Mutating a minibinder against a Roseivirga response regulator

The target is a response regulator from Roseivirga, or possibly one domain of it: MIERVKTLIVEDNAADIELLKIAFAKNEIDTEIIVKTDGEAAIDYLLKLKKRCTPIAFPKLVILDLNLPKRSGKEVLEVIKRDCVLKRLPVIIMSTSDVSEEIESCYELHSNAYLVKPNDFNHFLSLVQSIKDFWYERNKQF

The starting design is a minibinder of 71 residues: SSSFTMEEMREFITRVIKAFKERNDDDDDDDDDDEEIYESILKSIKKALEKEKFDDIEEGYEYVDRVVEGQ

In silico complex, binder last:
């Protein structure tokens, strides 16, 4: 059986997790959703995938919150992007902050995108539609 | 209005999750059964949101309470 595309969501807020799942469903994004609720669990998951040497099992996209318990989102981002294998994974930061210093620091850590969580639910649905159109439909993953 | 804020949506979903957890604290059942009930409640709420059955968020809160009580 062919494995579904996988998406890793790293987020500790249960409501934000469910709202993102709702937005994926409404946009008809055909993906398995894997959720990790802290930075340590996300890192452990990705390192175990690397050990198995099965590239098809890697998530197509990582959606990463910055404020996580145990290990921060920036620590997760740094671990991913400093690893010679994991650095190929597209990582989208999703944050409530639009502060220039935070955005700049994430790009210095080689984030692939930085998205500010909108305040309006319809705009949130539209943001997820944009993620679908680019990352799932147009972007080529090697 | 035809659009909710993200804060309203977070509060709405938080109430769903909390109501589900409070219901389950009374029983010592299998985790698989709890996940099925949670997914059923969440699916009903997703359908209500898609159909735009709520004119304001307070109607949504009342709907959640009734769905949980009806379980």
């Amino acid at each position: 059986m062919i494995e579904r595309v996988k998406t890793l969501i790293v987020e500790d807020n249960a409501a934000d997790i469910e709202l993102l799942k709702i937005a994926f469903a409404k946009n008809e994004i055909d993906t398995e959703i894997i959720v990790k609720t802290d930075g340590e669990a996300a890192i452990d998951y990705l390192l175990k995938l690397k050990k198995r040497c099965t590239p098809i099992a890697f998530p197509k996209l990582v959606i990463l919150d910055l404020n996580l318990p145990k290990r921060s989102g920036k620590e997760v981002l740094e671990v991913i992007k400093r690893d010679c294998v994991l650095k190929r994974l597209p990582v989208i930061i999703m944050s409530t902050s639009d502060v220039s210093e935070e955005i700049e620091s994430c790009y210095e850590l080689h984030s692939n995108a930085y998205l500010v969580k909108p305040n309006d639910f319809n705009h949130f649905l539209s943001l997820v539609q944009s993620i679908k159109d680019f990352w799932y439909e147009r972007n080529k993953q090697f | 209005s035809s659009s909710f804020t993200m804060e309203e949506m977070r509060e709405f979903i938080t109430r769903v999750i909390k109501a589900f957890k409070e219901r389950n604290d009374d029983d010592d059942d299998d985790d698989d059964d709890d996940e099925e009930i949670y997914e059923s409640i969440l699916k009903s709420i997703k359908k209500a949101l898609e159909k735009e059955k709520f004119d304001d968020i307070e109607e949504g809160y009342e709907y959640v309470d009734r769905v949980v009580e009806g379980q």

Every structure and outcome described here is a computed prediction, and none has been measured.

The binder meets the target with its opening loop and first two helices. Its Ser3, Phe4 and Met6 form hydrogen bonds along the target stretch from Asn119 to Asn122. Along helix 1, Met9, Ile13 and Ile17 cover a largely nonpolar target patch that includes Ala14, Ala15, Leu19 and Phe121, while Arg10 pairs with target Asp16. From helix 2, Tyr38 hydrogen-bonds to target Glu18, and Lys46 rests against target Ile22. This design is the first incumbent, the best so far, against which a candidate is built and judged.

1. Were the binder to take on Asp33 to Glu, the predicted result would be essentially no change in binding. Neither acid makes lasting contact with the target from this helix 2 position, so the extra length probably has little to act on. The starting design remains the incumbent.

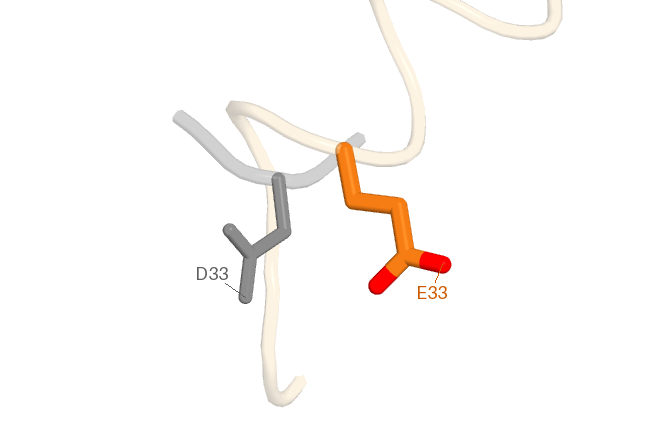
Asp33 to Glu, with the old side chain gray and the new one orange; target residues, blue in close-ups, are too distant to appear here. Each close-up shows one of several predicted models, with close polar atoms joined by dashes; the text counts only contacts that most of the models share.

2. Swapping in Ser3 to Asn, Asp32 to Glu, Glu39 to Gln and Lys46 to Val is predicted to make a far stronger binder. In the loop, Asn3 hydrogen-bonds to target Asp120 and the backbone of Asn122, and lies against both residues, where serine lay against only Asn122. In helix 2, Gln39 gains a hydrogen bond to target Glu18, which the old glutamate may have repelled, and binder Leu42 settles against Glu18 too. Val46 keeps the contact with target Ile22 and adds Phe121, a sensible setting for a nonpolar side chain. Position 32 stays off the interface. No single mutation can take the credit, and all four pass into the new incumbent.

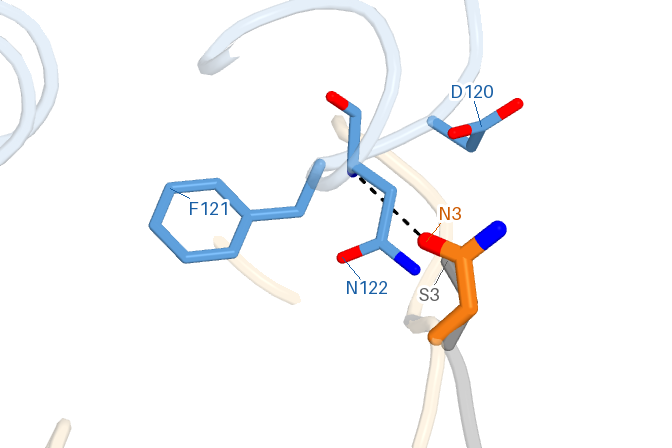
Ser3 to Asn, beside target Asp120, Phe121 and Asn122.

3. Our model suggests that Met6 to Ser greatly hinders recognition of the target. At the start of helix 1, methionine nestles among target Asn119, Asp120, Phe121 and Phe124, and its backbone bonds to that of Asn119. With serine, the binder cannot be placed reliably. A small polar group presumably cannot fill this partly aromatic site, which marks Met6 as a likely anchor. It stays.

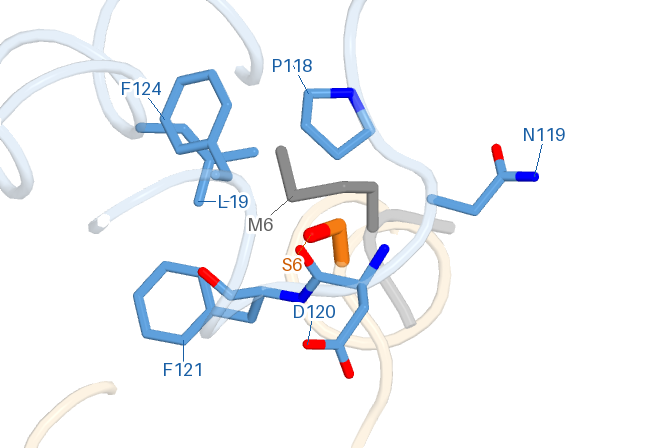
Met6 to Ser, with target residues including Asn119, Asp120, Phe121 and Phe124.

4. The binder with Asn3 to Gln, Tyr38 to Asn, Gln39 to Asn and Leu42 to Tyr is a far weaker predicted hit than the incumbent. Gln3 still touches target Asn122 but loses the hydrogen bonds. The shorter side chains at 38 and 39 let go of target Glu18, and Tyr42 only grazes Glu18 and Ile22. Binder Val46 also leaves target Phe121, and binder Glu50 loses a salt bridge to target Lys26. Any of these losses could contribute, and the candidate is dropped.

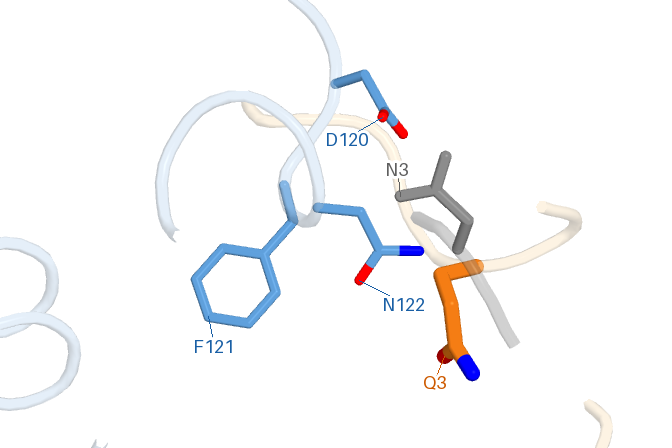
Asn3 to Gln, beside target Asp120, Phe121 and Asn122.

5. Were the binder to take on Met9 to Val, the expected result would be a loss of binding. Both residues touch target Leu19 and Phe121 from helix 1. Elsewhere, binder Leu49 and Glu50 gain contacts with target Phe121 and Leu125 respectively, while Gln39 loses its bond to target Glu18. The shorter, branched valine may change how the helices seat themselves. Met9 is kept.

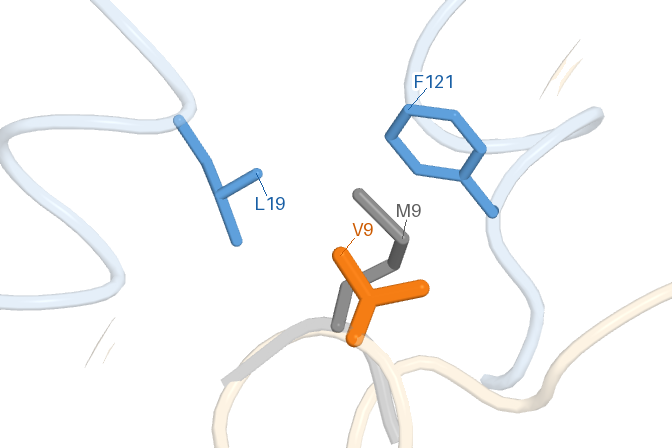
Met9 to Val, with target Leu19 and Phe121.

6. Swapping in Ile13 to Val is predicted to leave an about equally good binder. Valine preserves the helix 1 contacts with target Ala15, Glu18 and Leu19, and binder Leu42 now also reaches target Ile22. This site apparently tolerates a nonpolar side chain one carbon smaller. The incumbent stands, with Ile13.

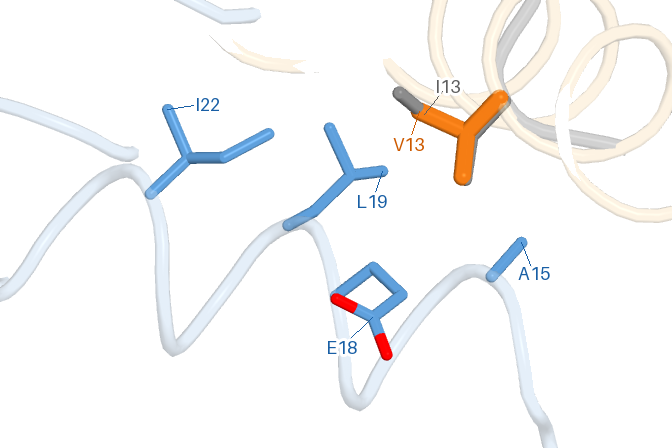
Ile13 to Val, with target Ala15, Glu18, Leu19 and Ile22.

7. Our model suggests that combining Ile13 to Val, Asp55 to Leu, Val64 to Ile and Gly70 to Ala severely hinders recognition. Val13 keeps the same neighbours, and loop position 55 and helix 3 positions 64 and 70 have no stable target contact before or after. The contacts do not explain the loss. Since Val13 alone is tolerated, suspicion falls on the other mutations or the combination, perhaps acting through the binder's fold. None is kept.

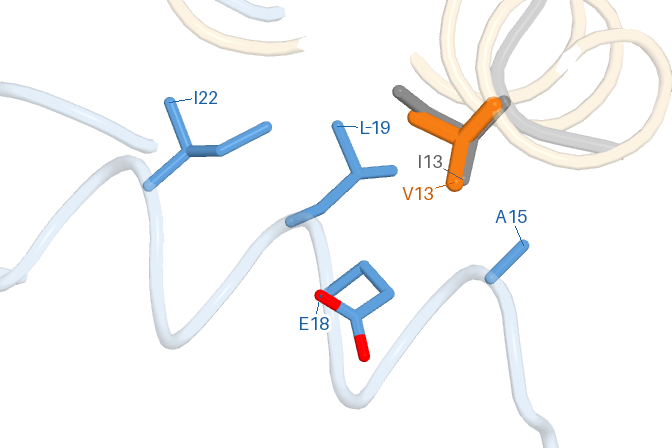
Ile13 to Val in this candidate, with target Ala15, Glu18, Leu19 and Ile22.

8. The binder with Tyr38 to Arg is computed to be a hit comparable to the incumbent. Arginine replaces tyrosine's hydrogen bond and packing at target Glu18 with a salt bridge, and binder Glu35 gains another with target Lys21. However, Arg38 also sits near that positively charged lysine, so attraction and repulsion may roughly cancel. The incumbent is unchanged.

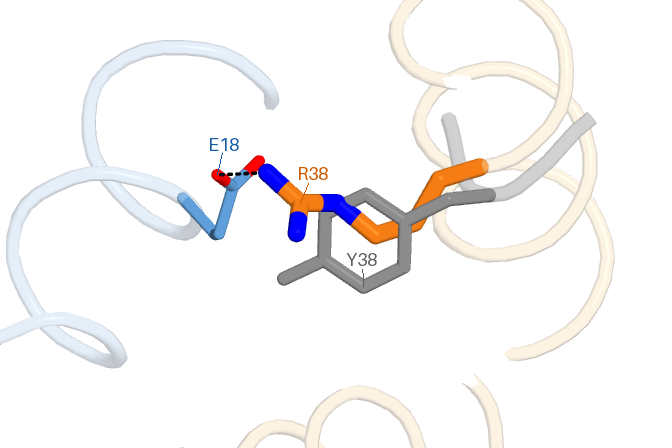
Tyr38 to Arg, beside target Glu18.

9. Were the binder to take on Ser2 to Arg, Arg10 to Glu, Ile13 to Met and Glu35 to Lys, predicted binding would fall. Glu10 touches target Leu19 but turns the salt bridge with Asp16 into a meeting of negative charges, a plausible cost that is not tested alone. Met13 extends to target Ile22, position 2 still just brushes target Asn122, and position 35 loses its faint contact with target Lys21. Other contacts shift, with binder Gln39 and Leu42 both leaving target Glu18. The candidate is set aside.

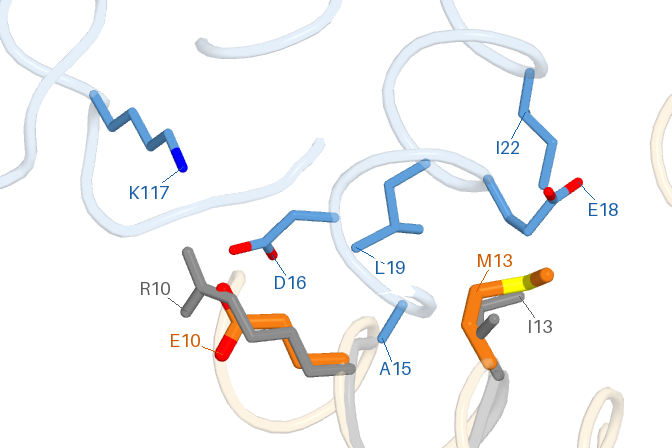
Ile13 to Met and Arg10 to Glu, with target residues including Asp16, Leu19 and Ile22.

10. Swapping in Asn3 to Phe is expected to leave a far weaker binder. The ring lies against target Asn122 but cannot reproduce asparagine's hydrogen bonds to Asp120 and the Asn122 backbone. As the only mutation, it gives good reason to infer that this target loop favors a polar partner over added bulk. Asn3 stays.

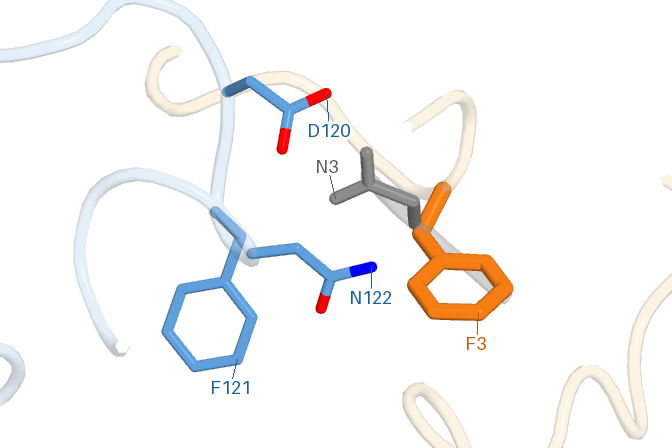
Asn3 to Phe, beside target Asp120, Phe121 and Asn122.

11. Our model suggests that Phe4 to Met, Arg10 to Tyr, Gln39 to Arg and Leu42 to Met together greatly hinder recognition. Met4 retains the backbone bond to target Phe121, and Met42 touches target Ile22 as well as Glu18. Tyr10 gives up the salt bridge to target Asp16 for a hydrogen bond to Asn13, while Arg39 pairs with target Glu18 but approaches the like charge of Lys21. The altered charges may outweigh the new contacts, though the effects cannot be separated. The incumbent holds.

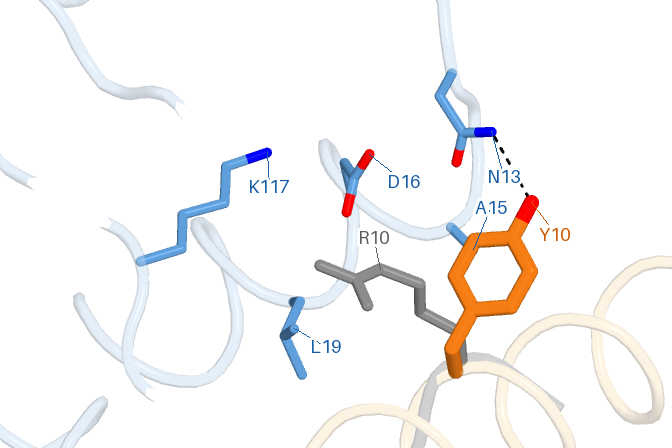
Arg10 to Tyr, with target residues including Asn13, Ala15 and Asp16.

12. The binder with Glu50 to Gln is a predicted hit on a par with the incumbent. The salt bridge from helix 2 to target Lys26 becomes a hydrogen bond, and glutamine also touches target Phe121. A full negative charge therefore seems dispensable here. The mutation is not carried forward.

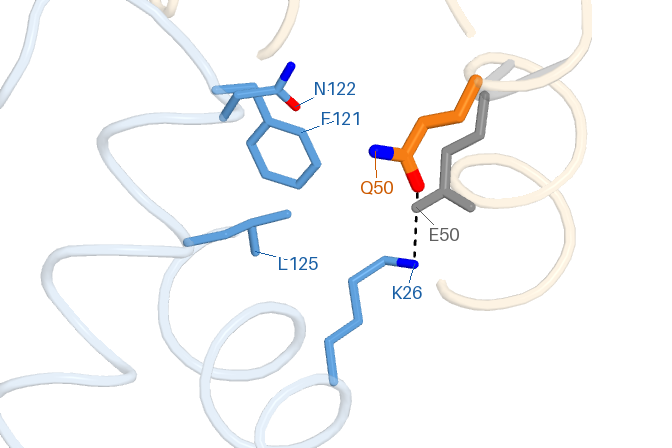
Glu50 to Gln, with target Lys26, Phe121, Asn122 and Leu125.

13. Were the binder to take on Tyr38 to Leu, the modelled result would be an improvement in binding. Leucine gives up tyrosine's hold on target Glu18 and finds no lasting target contact, while binder Gln39 comes to rest against target Lys21. The contacts explain this only partly. Leucine favors helices, so it may steady helix 2 or let its neighbour fit more closely. This candidate becomes the incumbent.

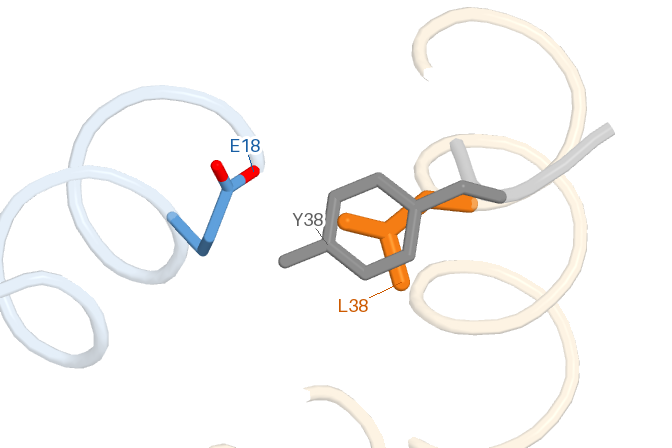
Tyr38 to Leu, beside target Glu18.

14. Swapping in Thr5 to Ser, Thr14 to Asn, Gln39 to Arg and Phe54 to Ile is predicted to leave a much weaker binder. Positions 5 and 14 still only skim the target, and loop position 54 stays off the interface. Arg39 loses glutamine's bond to target Glu18 and its packing against Lys21, leaving like charges close together. That is the most visible liability, although removing Phe54 could also disturb the fold. None is adopted.

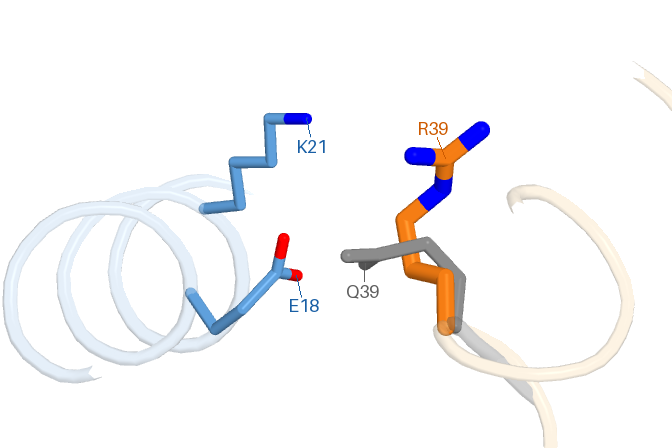
Gln39 to Arg, with target Glu18 and Lys21.

15. Our model suggests that Thr14 to Asn alone does not appreciably affect recognition. Either side chain merely grazes target Ala15 from helix 1, so the previous candidate's loss probably involves its other mutations. Thr14 is retained.

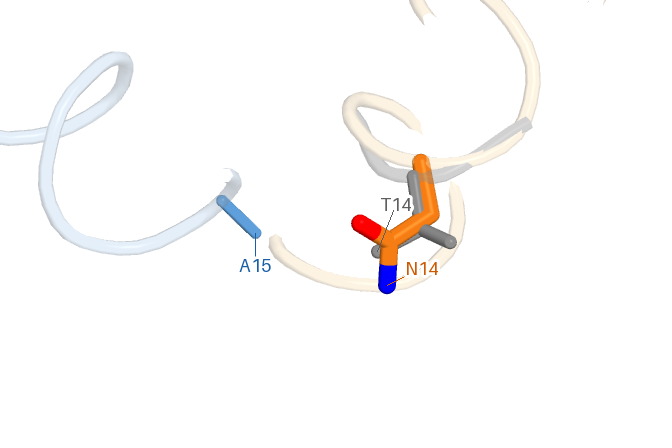
Thr14 to Asn, beside target Ala15.

16. The binder with Met6 to Arg, Leu42 to Lys, Lys43 to Phe and Val46 to Thr is a far weaker predicted hit than the incumbent. No trustworthy bound arrangement emerges, so new contacts cannot be described. Lys43 only skims target Ala25, but the other mutations put charged or polar groups where nonpolar ones meet target Glu18, Ile22, Phe121 and Phe124. Losing Met6 might suffice, judging by the serine result. The candidate is discarded.

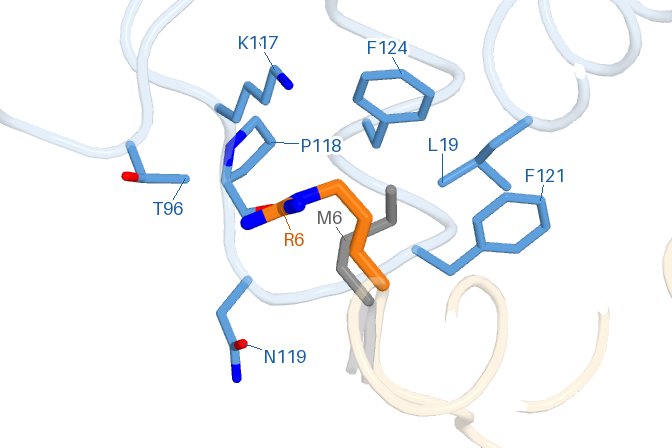
Met6 to Arg, with target residues including Leu19, Lys117, Phe121 and Phe124.

The best design overall is candidate 13: SSNFTMEEMREFITRVIKAFKERNDDDDDDDEDDEEILQSILKSIVKALEKEKFDDIEEGYEYVDRVVEGQ

It carries Ser3 to Asn, Asp32 to Glu, Tyr38 to Leu, Glu39 to Gln and Lys46 to Val. Its predicted binding is far better than the starting design's, and its interface is modelled with confidence.

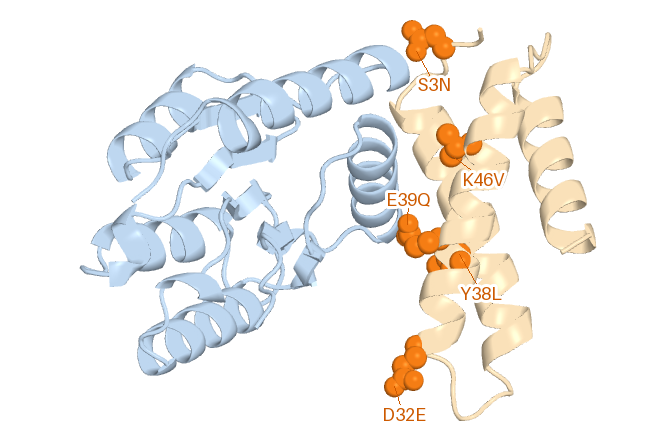
The final complex, with the target pale blue, the binder pale orange and side chains that differ from the start as orange spheres.

Against this target, the predictions favor a binder that follows target Asn119 to Asn122 with a compact hydrogen-bonding Asn3, backbone bonds from positions 4 and 6, and a long nonpolar Met6. Along helix 1 they favor methionine over valine at 9 and accept isoleucine or valine at 13. In helix 2, leucine is preferred to tyrosine at 38, and either glutamate or glutamine serves at 50. Grouped mutations give less certain support to a positive Arg10 facing target Asp16, a neutral Gln39 between target Glu18 and Lys21, and nonpolar Leu42 and Val46. The predictions argue against phenylalanine at 3 and serine at 6 and, more tentatively, against an acid at 10, a charge at 6 or 39, and treating positions away from the interface as free to change.